# A nanobody against bacteriophage lambda head decoration protein D

This site asks a binder to cover exposed methionine, leucine and isoleucine side chains on strands while also accommodating the charges and free backbone groups of the surrounding loops. The target is bacteriophage lambda head decoration protein D from Glycomyces, possibly a single domain of it. All structures and effects described here come from computation, not from experiment.

Target sequence: MKLKLDVSDVTFMVSLAPVAKEYDGKHQTDKDGSLKWTTELIALGSSEDEGASVIKVVTTGEKPNLPKGQPVSVVDLEAVPWVSKQGTLGTAYRAAAINLAKAGK

Starting nanobody: QVQLQESGGGLVQAGGSLRLSCAVSGITIRRAAMYWYRQAPGKQRELVAIINKRGFIWYADSAKGRFTISRDNTKNTVYLQMDNLKPEDTAVYYCNALPGDVLYWGQGTQVTVSS

Here is the predicted structure of the unmutated complex.
Amino acid sequence: MKLKLDVSDVTFMVSLAPVAKEYDGKHQTDKDGSLKWTTELIALGSSEDEGASVIKVVTTGEKPNLPKGQPVSVVDLEAVPWVSKQGTLGTAYRAAAINLAKAGK
Amino acid sequence: QVQLQESGGGLVQAGGSLRLSCAVSGITIRRAAMYWYRQAPGKQRELVAIINKRGFIWYADSAKGRFTISRDNTKNTVYLQMDNLKPEDTAVYYCNALPGDVLYWGQGTQVTVSS
């Protein structure tokens, strides 16, 4: 089950620049062969109570150029709940794109 | 034209305090995320604090407990109160505004903390 998230009021910042998503030393791909990248983001305002959370967001394709500390917008953010073999609950995040803010004039 | 003007920097002894201001014109900050960055000589710029349009706040670990970001939408101004300053806080401090997907930059104000 994939959950499309409304993030219109969430502020995103790059916490760690993109790295290859790897399993057993291999760079993971989508079903069409596109490379997967993981970017760690600070998500400010994702909870009604308060606070920032840190999420890891997967994109596919070319490695994004997302320096640490830069504000970004996240296109089509989805949450995918999962359960491990040990019964541990987790959430995977993926997006169509993560974009740097444009430079102002 | 959008302009961000930082002020309030200067020379202060370790343990001292400074209050930085960022006066914004050309846009309202009411719908903007506001940021403070700093850049020390020879180092990359680092994010210090965020206050978003809904008032949620984030601080870098280096700033937690010592710095306070705030905003005054009626004055279109954002502030950074810096207490218990340390020599490693010496940097140029920049205010940024993100009212949509376009990021506007200030010119910066120098903070120098002597030991």

Numbering is sequential along each chain and follows no antibody scheme. Initially, the binder's CDR2 lies over target Met13, Ile42 and Leu44, while CDR3 runs along target Pro71, Lys102 and Gly104. Each trial mutates the binder and is compared with the parent sequence, the best design up to that point.

## Trial 1: valine in place of Ile50 and Lys53, glutamine in place of Asp101

Ile50 packs against target Met13 and Leu44. Lys53 forms a salt bridge with target Asp9, and Asp101 forms one with target Lys102, alongside a backbone hydrogen bond.

Predicted affinity increases, and this variant becomes the parent sequence. Val50 keeps the same partners, Val53 makes no steady contact, and Gln101 retains only the backbone bond. Exposed salt bridges often contribute little, which may explain why these are dispensable, but the contacts do not account for the gain.

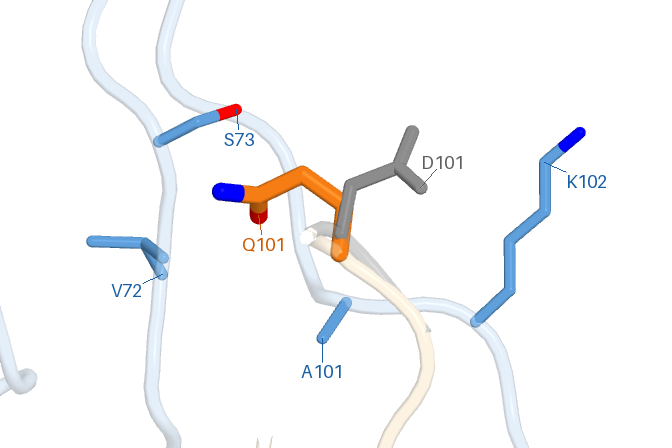
Glutamine in place of Asp101 near target Ser73 and Lys102, with the old side chain gray, the new one orange and target residues blue. In every panel, a dashed line is a polar contact in that particular model; the description keeps to bonds found in a majority of the models.

## Trial 2: arginine in place of Tyr35, isoleucine in place of Val50

Tyr35, in CDR1, rests on target Met13 and Pro71, and Val50 on target Met13 and Leu44. The predicted effect is strongly negative, and no reliable binding arrangement emerges. Arginine's charge may suit this nonpolar patch poorly, though isoleucine could share responsibility.

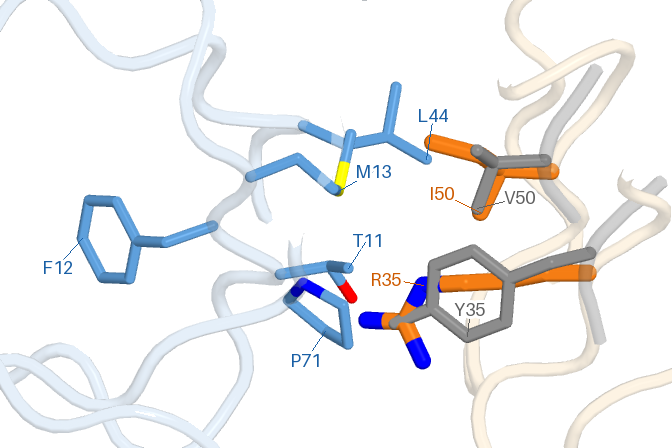
Arginine in place of Tyr35 and isoleucine in place of Val50, with target Met13, Leu44 and Pro71.

## Trial 3: isoleucine in place of Val50, asparagine in place of Phe56, threonine in place of Ile57

All three CDR2 residues meet target Leu44, Ile57 only faintly, and Phe56 also covers target Gly45. Predicted affinity decreases sharply. Asn56 hydrogen-bonds to the backbone of target Gly45 and Ser47, but binder Asn52 loses its bond to target Thr11. The new bonds may not repay the cost of taking those polar groups out of water.

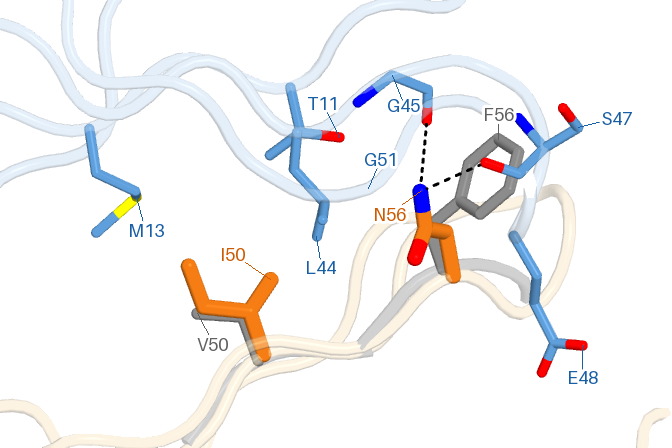
Asparagine in place of Phe56 and isoleucine in place of Val50, with target Leu44, Gly45 and Ser47.

## Trial 4: isoleucine in place of Val50, methionine in place of Trp58

Val50 touches target Met13 and Leu44, while Trp58 covers target Ile42 and Leu44. The pair is predicted to impair binding severely. Met58 keeps tryptophan's partners, but Ile50 and binder Tyr35 lose target Met13, and binder Leu98 loses target Pro71. The hydrophobic surfaces appear to fit together less closely.

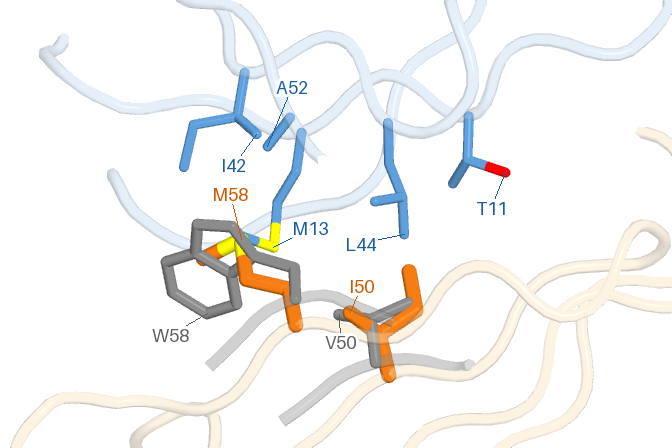
Methionine in place of Trp58 and isoleucine in place of Val50, with target Met13, Ile42 and Leu44.

## Trial 5: arginine in place of Asn52, phenylalanine in place of Leu103

Asn52 hydrogen-bonds to target Thr11 and the backbone of target Leu44. Leu103, in CDR3, packs against target Pro71 and pairs its backbone with target Lys102 and Gly104. The change is computed to be highly unfavorable, leaving the placement uncertain. Either larger side chain could crowd a close-fitting contact.

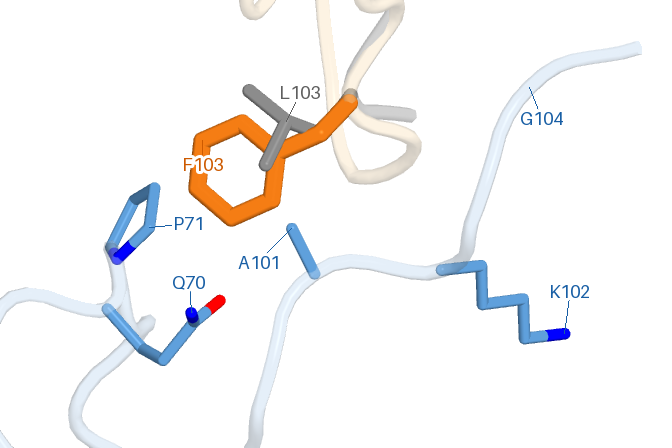
Phenylalanine in place of Leu103, overlaid on the parent's pose near target Pro71, Lys102 and Gly104.

## Trial 6: glutamine in place of Asn52 and Val102, histidine in place of Arg54

Asn52 bonds to target Thr11 and Leu44, Arg54 lies against target Asp9, and Val102 grazes target Lys102 through Gly104. These mutations are predicted to destabilize the complex greatly, and no dependable pose results. Glutamine may be too long for asparagine's bonds, and histidine gives up most of the charge beside target Asp9.

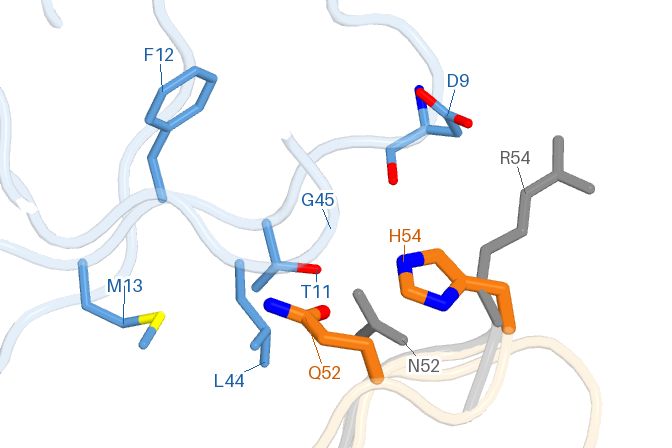
Glutamine in place of Asn52 and histidine in place of Arg54, overlaid on the parent's pose near target Asp9, Thr11 and Leu44.

## Trial 7: phenylalanine in place of Tyr35, lysine in place of Arg54, proline in place of Leu103

Tyr35 contacts target Met13 and Pro71, Arg54 meets target Asp9, and Leu103 touches target Pro71 while bonding to the target's backbone. Predicted affinity falls steeply, with no trustworthy pose. Proline is the likeliest cause, since it lacks the amide hydrogen needed for backbone pairing.

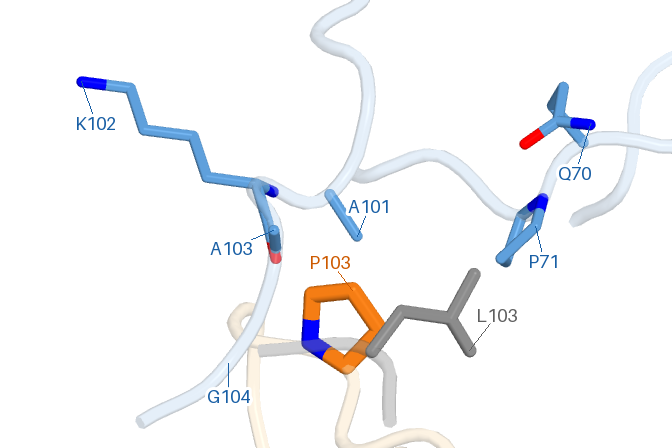
Proline in place of Leu103, with target Pro71, Lys102 and Gly104.

## Trial 8: asparagine in place of Phe56, aspartate in place of Trp58 and Leu103

Phe56 and Trp58 cover target Leu44 and its neighbors, and Leu103 covers target Pro71. The predicted effect is heavily negative, and the binder finds no clear position. Putting polar and charged groups against both nonpolar patches probably costs too much hydrophobic contact.

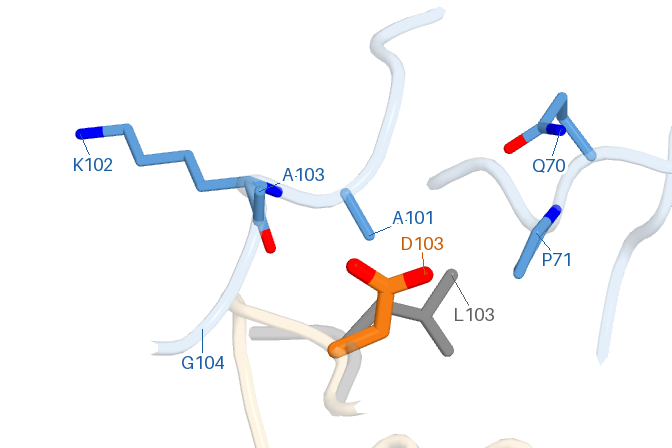
Aspartate in place of Leu103, overlaid on the parent's pose near target Pro71 and Lys102.

## Trial 9: isoleucine in place of Val50, asparagine in place of Phe56

Val50 sits against target Met13 and Leu44, and Phe56 against target Leu44 and Gly45. This combination is computed to be very unfavorable. Ile50 keeps its partners, and Asn56 touches target Leu44 and bonds to the backbone of target Gly45. The loss in trial 3 thus recurs without Thr57, though the contacts do not show which mutation causes it.

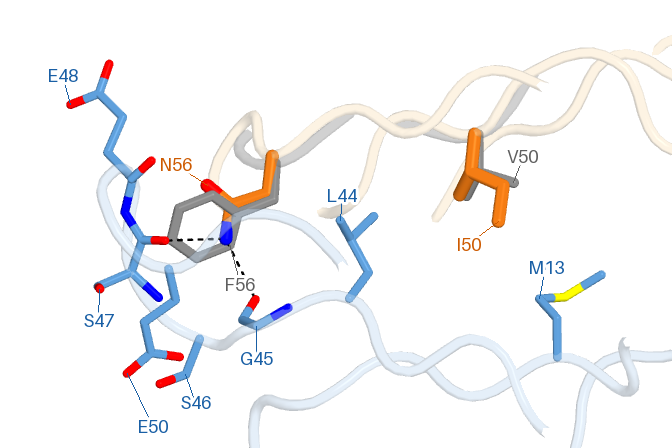
Asparagine in place of Phe56 and isoleucine in place of Val50, with target Met13, Leu44 and Gly45.

## Trial 10: leucine in place of Tyr35, alanine in place of Phe56

Tyr35 packs against target Met13 and Pro71, and Phe56 against target Leu44 and Gly45. The pair is predicted to improve binding, and both mutations enter the parent sequence.

Leu35 makes no steady contact, while Ala56 still touches target Leu44. Binder Asn52 shifts its backbone partner from target Leu44 to Gly45, and binder Gln101 reaches target Ser73. Binder Arg54 now lies along target Ser46 and Ser47, with a salt bridge to target Asp9 and a backbone bond to target Glu48. Removing the rings may let CDR2 settle against this loop, although neither mutation is tested alone.

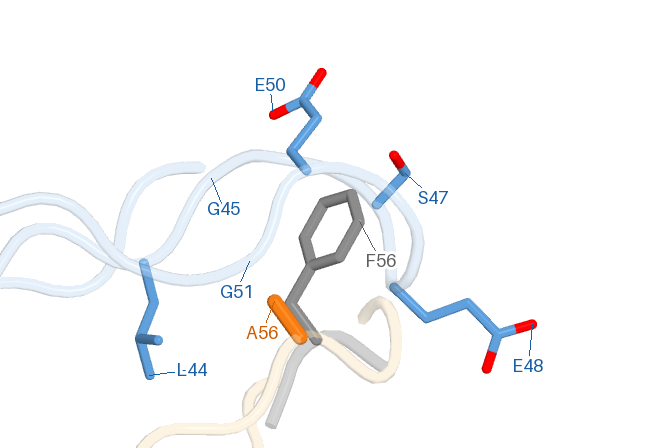
Alanine in place of Phe56, with target Leu44, Gly45, Ser47 and Glu48.

## Trial 11: alanine in place of Leu35, methionine in place of Ile57

Leu35 has no steady partner, and Ile57 only brushes target Leu44 and Ala52. Predicted affinity decreases. The replacements are equally peripheral, and binder Leu103 even gains contact with target Ala101, so the contacts do not explain the loss.

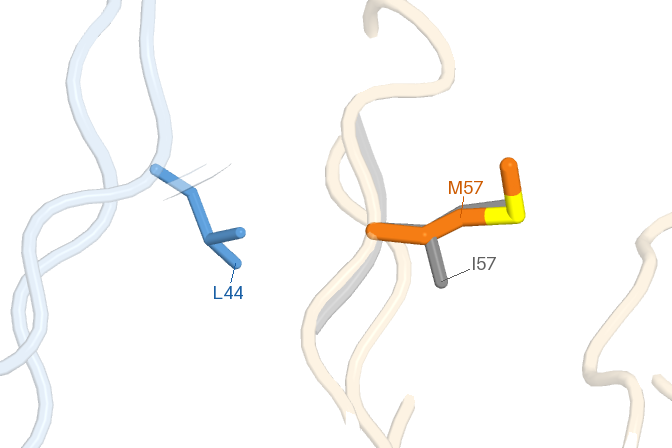
Methionine in place of Ile57, with target Leu44.

## Trial 12: phenylalanine in place of Trp58, aspartate in place of Val102

Trp58 spans target Ile42, Leu44 and Ala52, while Val102 skims target Ala101 through Gly104. The predicted effect is negative. Phe58 keeps the same partners and Asp102 remains marginal, but binder Leu47 loses target Gly69. The smaller ring may cover the patch less fully.

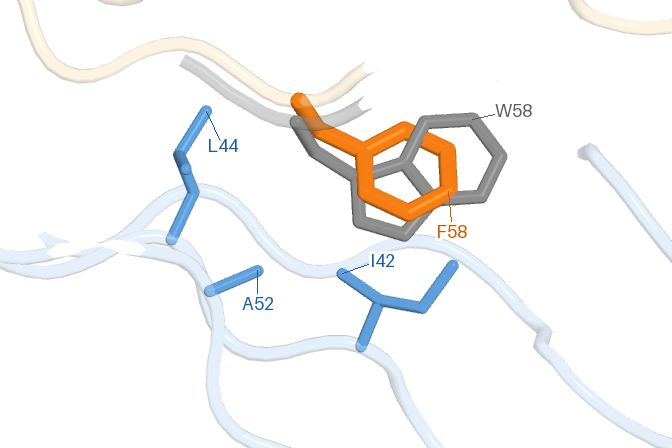
Phenylalanine in place of Trp58, with target Ile42, Leu44 and Ala52.

## Trial 13: phenylalanine in place of Ile57 and Trp58, tyrosine in place of Gln101

Ile57 grazes target Leu44 and Ala52, which Trp58 covers along with target Ile42. Gln101 touches target Ser73 and the backbone of target Lys102. The set is predicted to destabilize the complex. Tyr101 adds packing against target Val72 and a bond to the backbone of target Val10, but Phe57 stays peripheral and binder Ala56 loses target Leu44. Reduced coverage by Phe58 is again a possible cause.

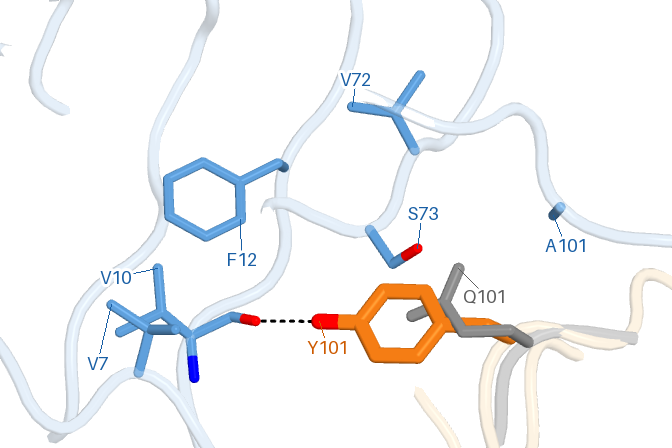
Tyrosine in place of Gln101, with target Val10, Val72 and Ser73.

## Trial 14: valine in place of Ala33, isoleucine in place of Val50, glutamate in place of Tyr104

Ala33 lightly touches target Thr11, Val50 meets target Met13 and Leu44, and Tyr104 rests on target Gly104. The mutations are predicted to impair binding greatly, and no convincing pose remains. Added bulk near the target's strands or loss of the tyrosine ring could be responsible.

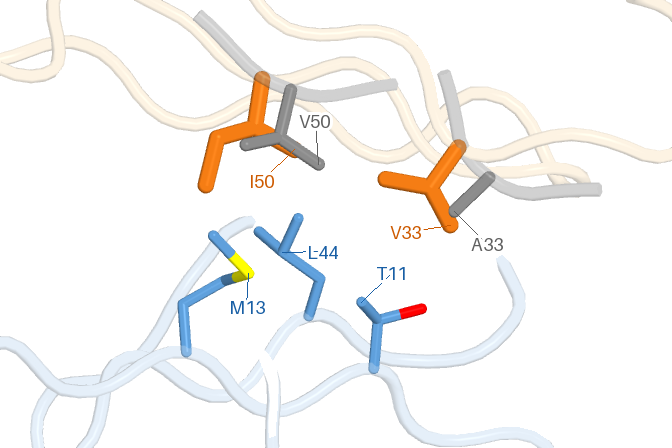
Isoleucine in place of Val50 and valine in place of Ala33, with target Thr11, Met13 and Leu44.

## Trial 15: leucine in place of Val50 and Tyr104, asparagine in place of Arg54

Val50 contacts target Met13 and Leu44, and Tyr104 target Gly104. Arg54 engages target Asp9 and Ser46 through Glu48. Predicted affinity drops substantially. Both leucines keep the old partners, and Leu50 adds target Thr11. Asn54 bonds to the backbone of target Gly45 but gives up the salt bridge, serine contacts and backbone bond to target Glu48, plausibly a poor exchange.

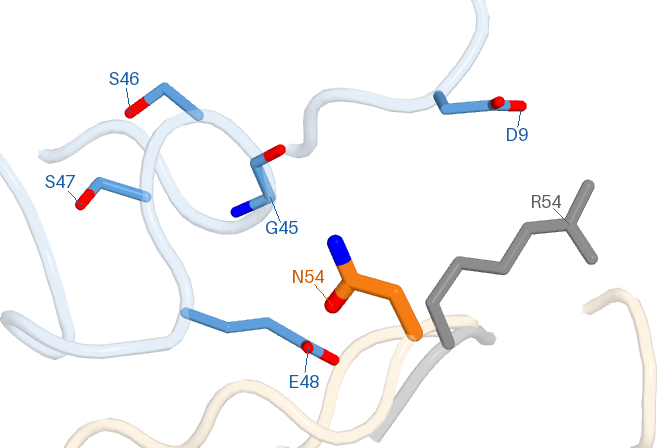
Asparagine in place of Arg54, with target Asp9 and Gly45 through Glu48.

## Trial 16: alanine in place of Val50, lysine in place of Asn52

Val50 packs against target Met13 and Leu44, while Asn52 touches target Leu44 and bonds to the backbone of target Gly45. The result is computed to be strongly unfavorable, with no settled pose. Alanine may leave a gap, and lysine may be too long, like the other replacements for Asn52.

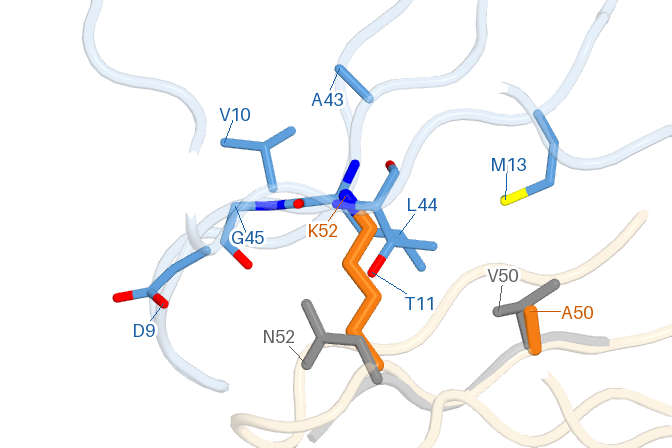
Lysine in place of Asn52 and alanine in place of Val50, overlaid on the parent's pose near target Met13, Leu44 and Gly45.

## Trial 17: valine in place of Ile57, asparagine in place of Tyr104

Ile57 makes faint contact with target Leu44 and Ala52, and Tyr104 lies over target Gly104. The predicted effect is large and negative, and the complex cannot be modelled reliably. Glycine exposes flat backbone that suits a ring, so losing tyrosine seems the likelier cause.

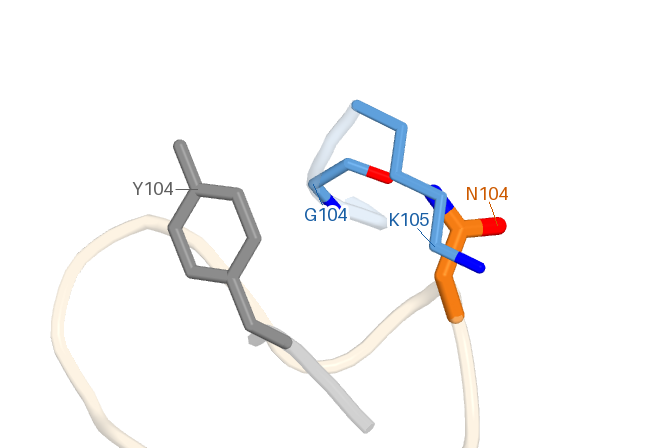
Asparagine in place of Tyr104, overlaid on the parent's pose near target Gly104 and Lys105.

## Trial 18: aspartate in place of Trp58, asparagine in place of Gln101

Trp58 covers target Ile42, Leu44 and Ala52, and Gln101 meets target Ser73 and Lys102. Predicted affinity decreases. Asn101 adds hydrogen bonds to target Ser73 and the backbone of target Leu100, but Asp58 reaches only target Ala52, and binder Val50 loses target Met13. Lost hydrophobic packing probably outweighs the new bonds.

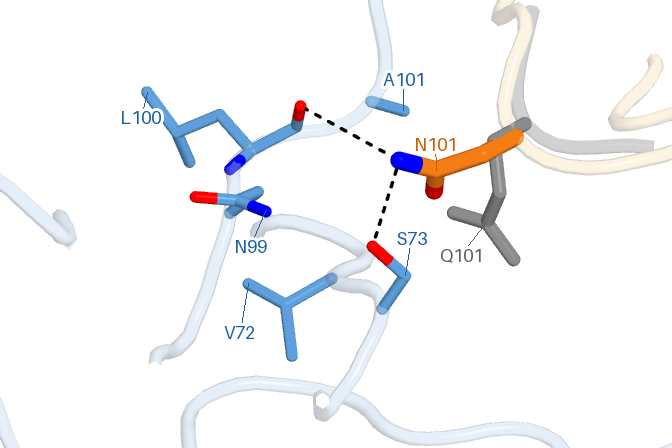
Asparagine in place of Gln101, with target Ser73, Leu100 and Ala101.

## The resulting design

The best design is the one from trial 10, with Leu35, Val50, Val53, Ala56 and Gln101. Its interface is modelled with confidence, and its predicted affinity exceeds that of the start.

Final nanobody: QVQLQESGGGLVQAGGSLRLSCAVSGITIRRAAMLWYRQAPGKQRELVAVINVRGAIWYADSAKGRFTISRDNTKNTVYLQMDNLKPEDTAVYYCNALPGQVLYWGQGTQVTVSS

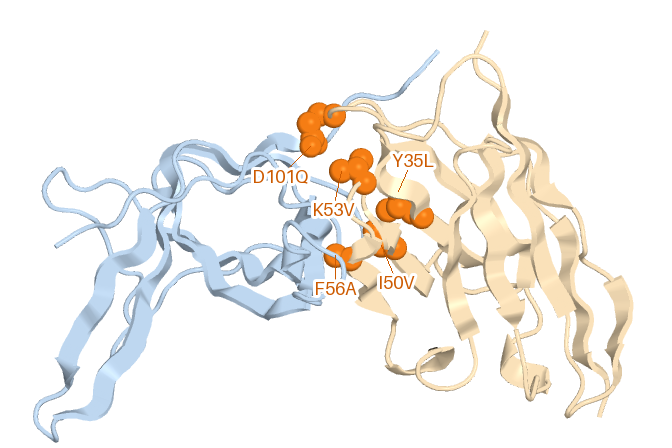
The final complex, with the target pale blue, the binder pale orange and side chains that differ from the start as orange spheres.

## What this target asks of a binder

The predictions favor closely fitted nonpolar cover for target Met13, Ile42 and Leu44, supplied by binder Leu47, Val50 and the broad ring of Trp58. At binder positions 35 and 56, leucine and alanine together are preferred to the original aromatics. The adjoining target loop suits the short amide of binder Asn52, while binder Arg54 follows that loop and pairs with target Asp9.

On the other side, the predictions favor binder Leu98 and Leu103 against target Pro71, and binder Tyr104 over target Gly104. They also retain backbone bonds from binder Gln101 and Leu103 to the target's terminal loop, and a bond from binder Tyr37 to the backbone of target Gly69.

The predictions disfavor resizing Val50, lengthening Asn52, shrinking Trp58, placing asparagine at position 56, and replacing Arg54, Leu103 or Tyr104. Added hydrogen bonds do not rescue these variants. Because every trial combines mutations, each single-position preference remains an inference.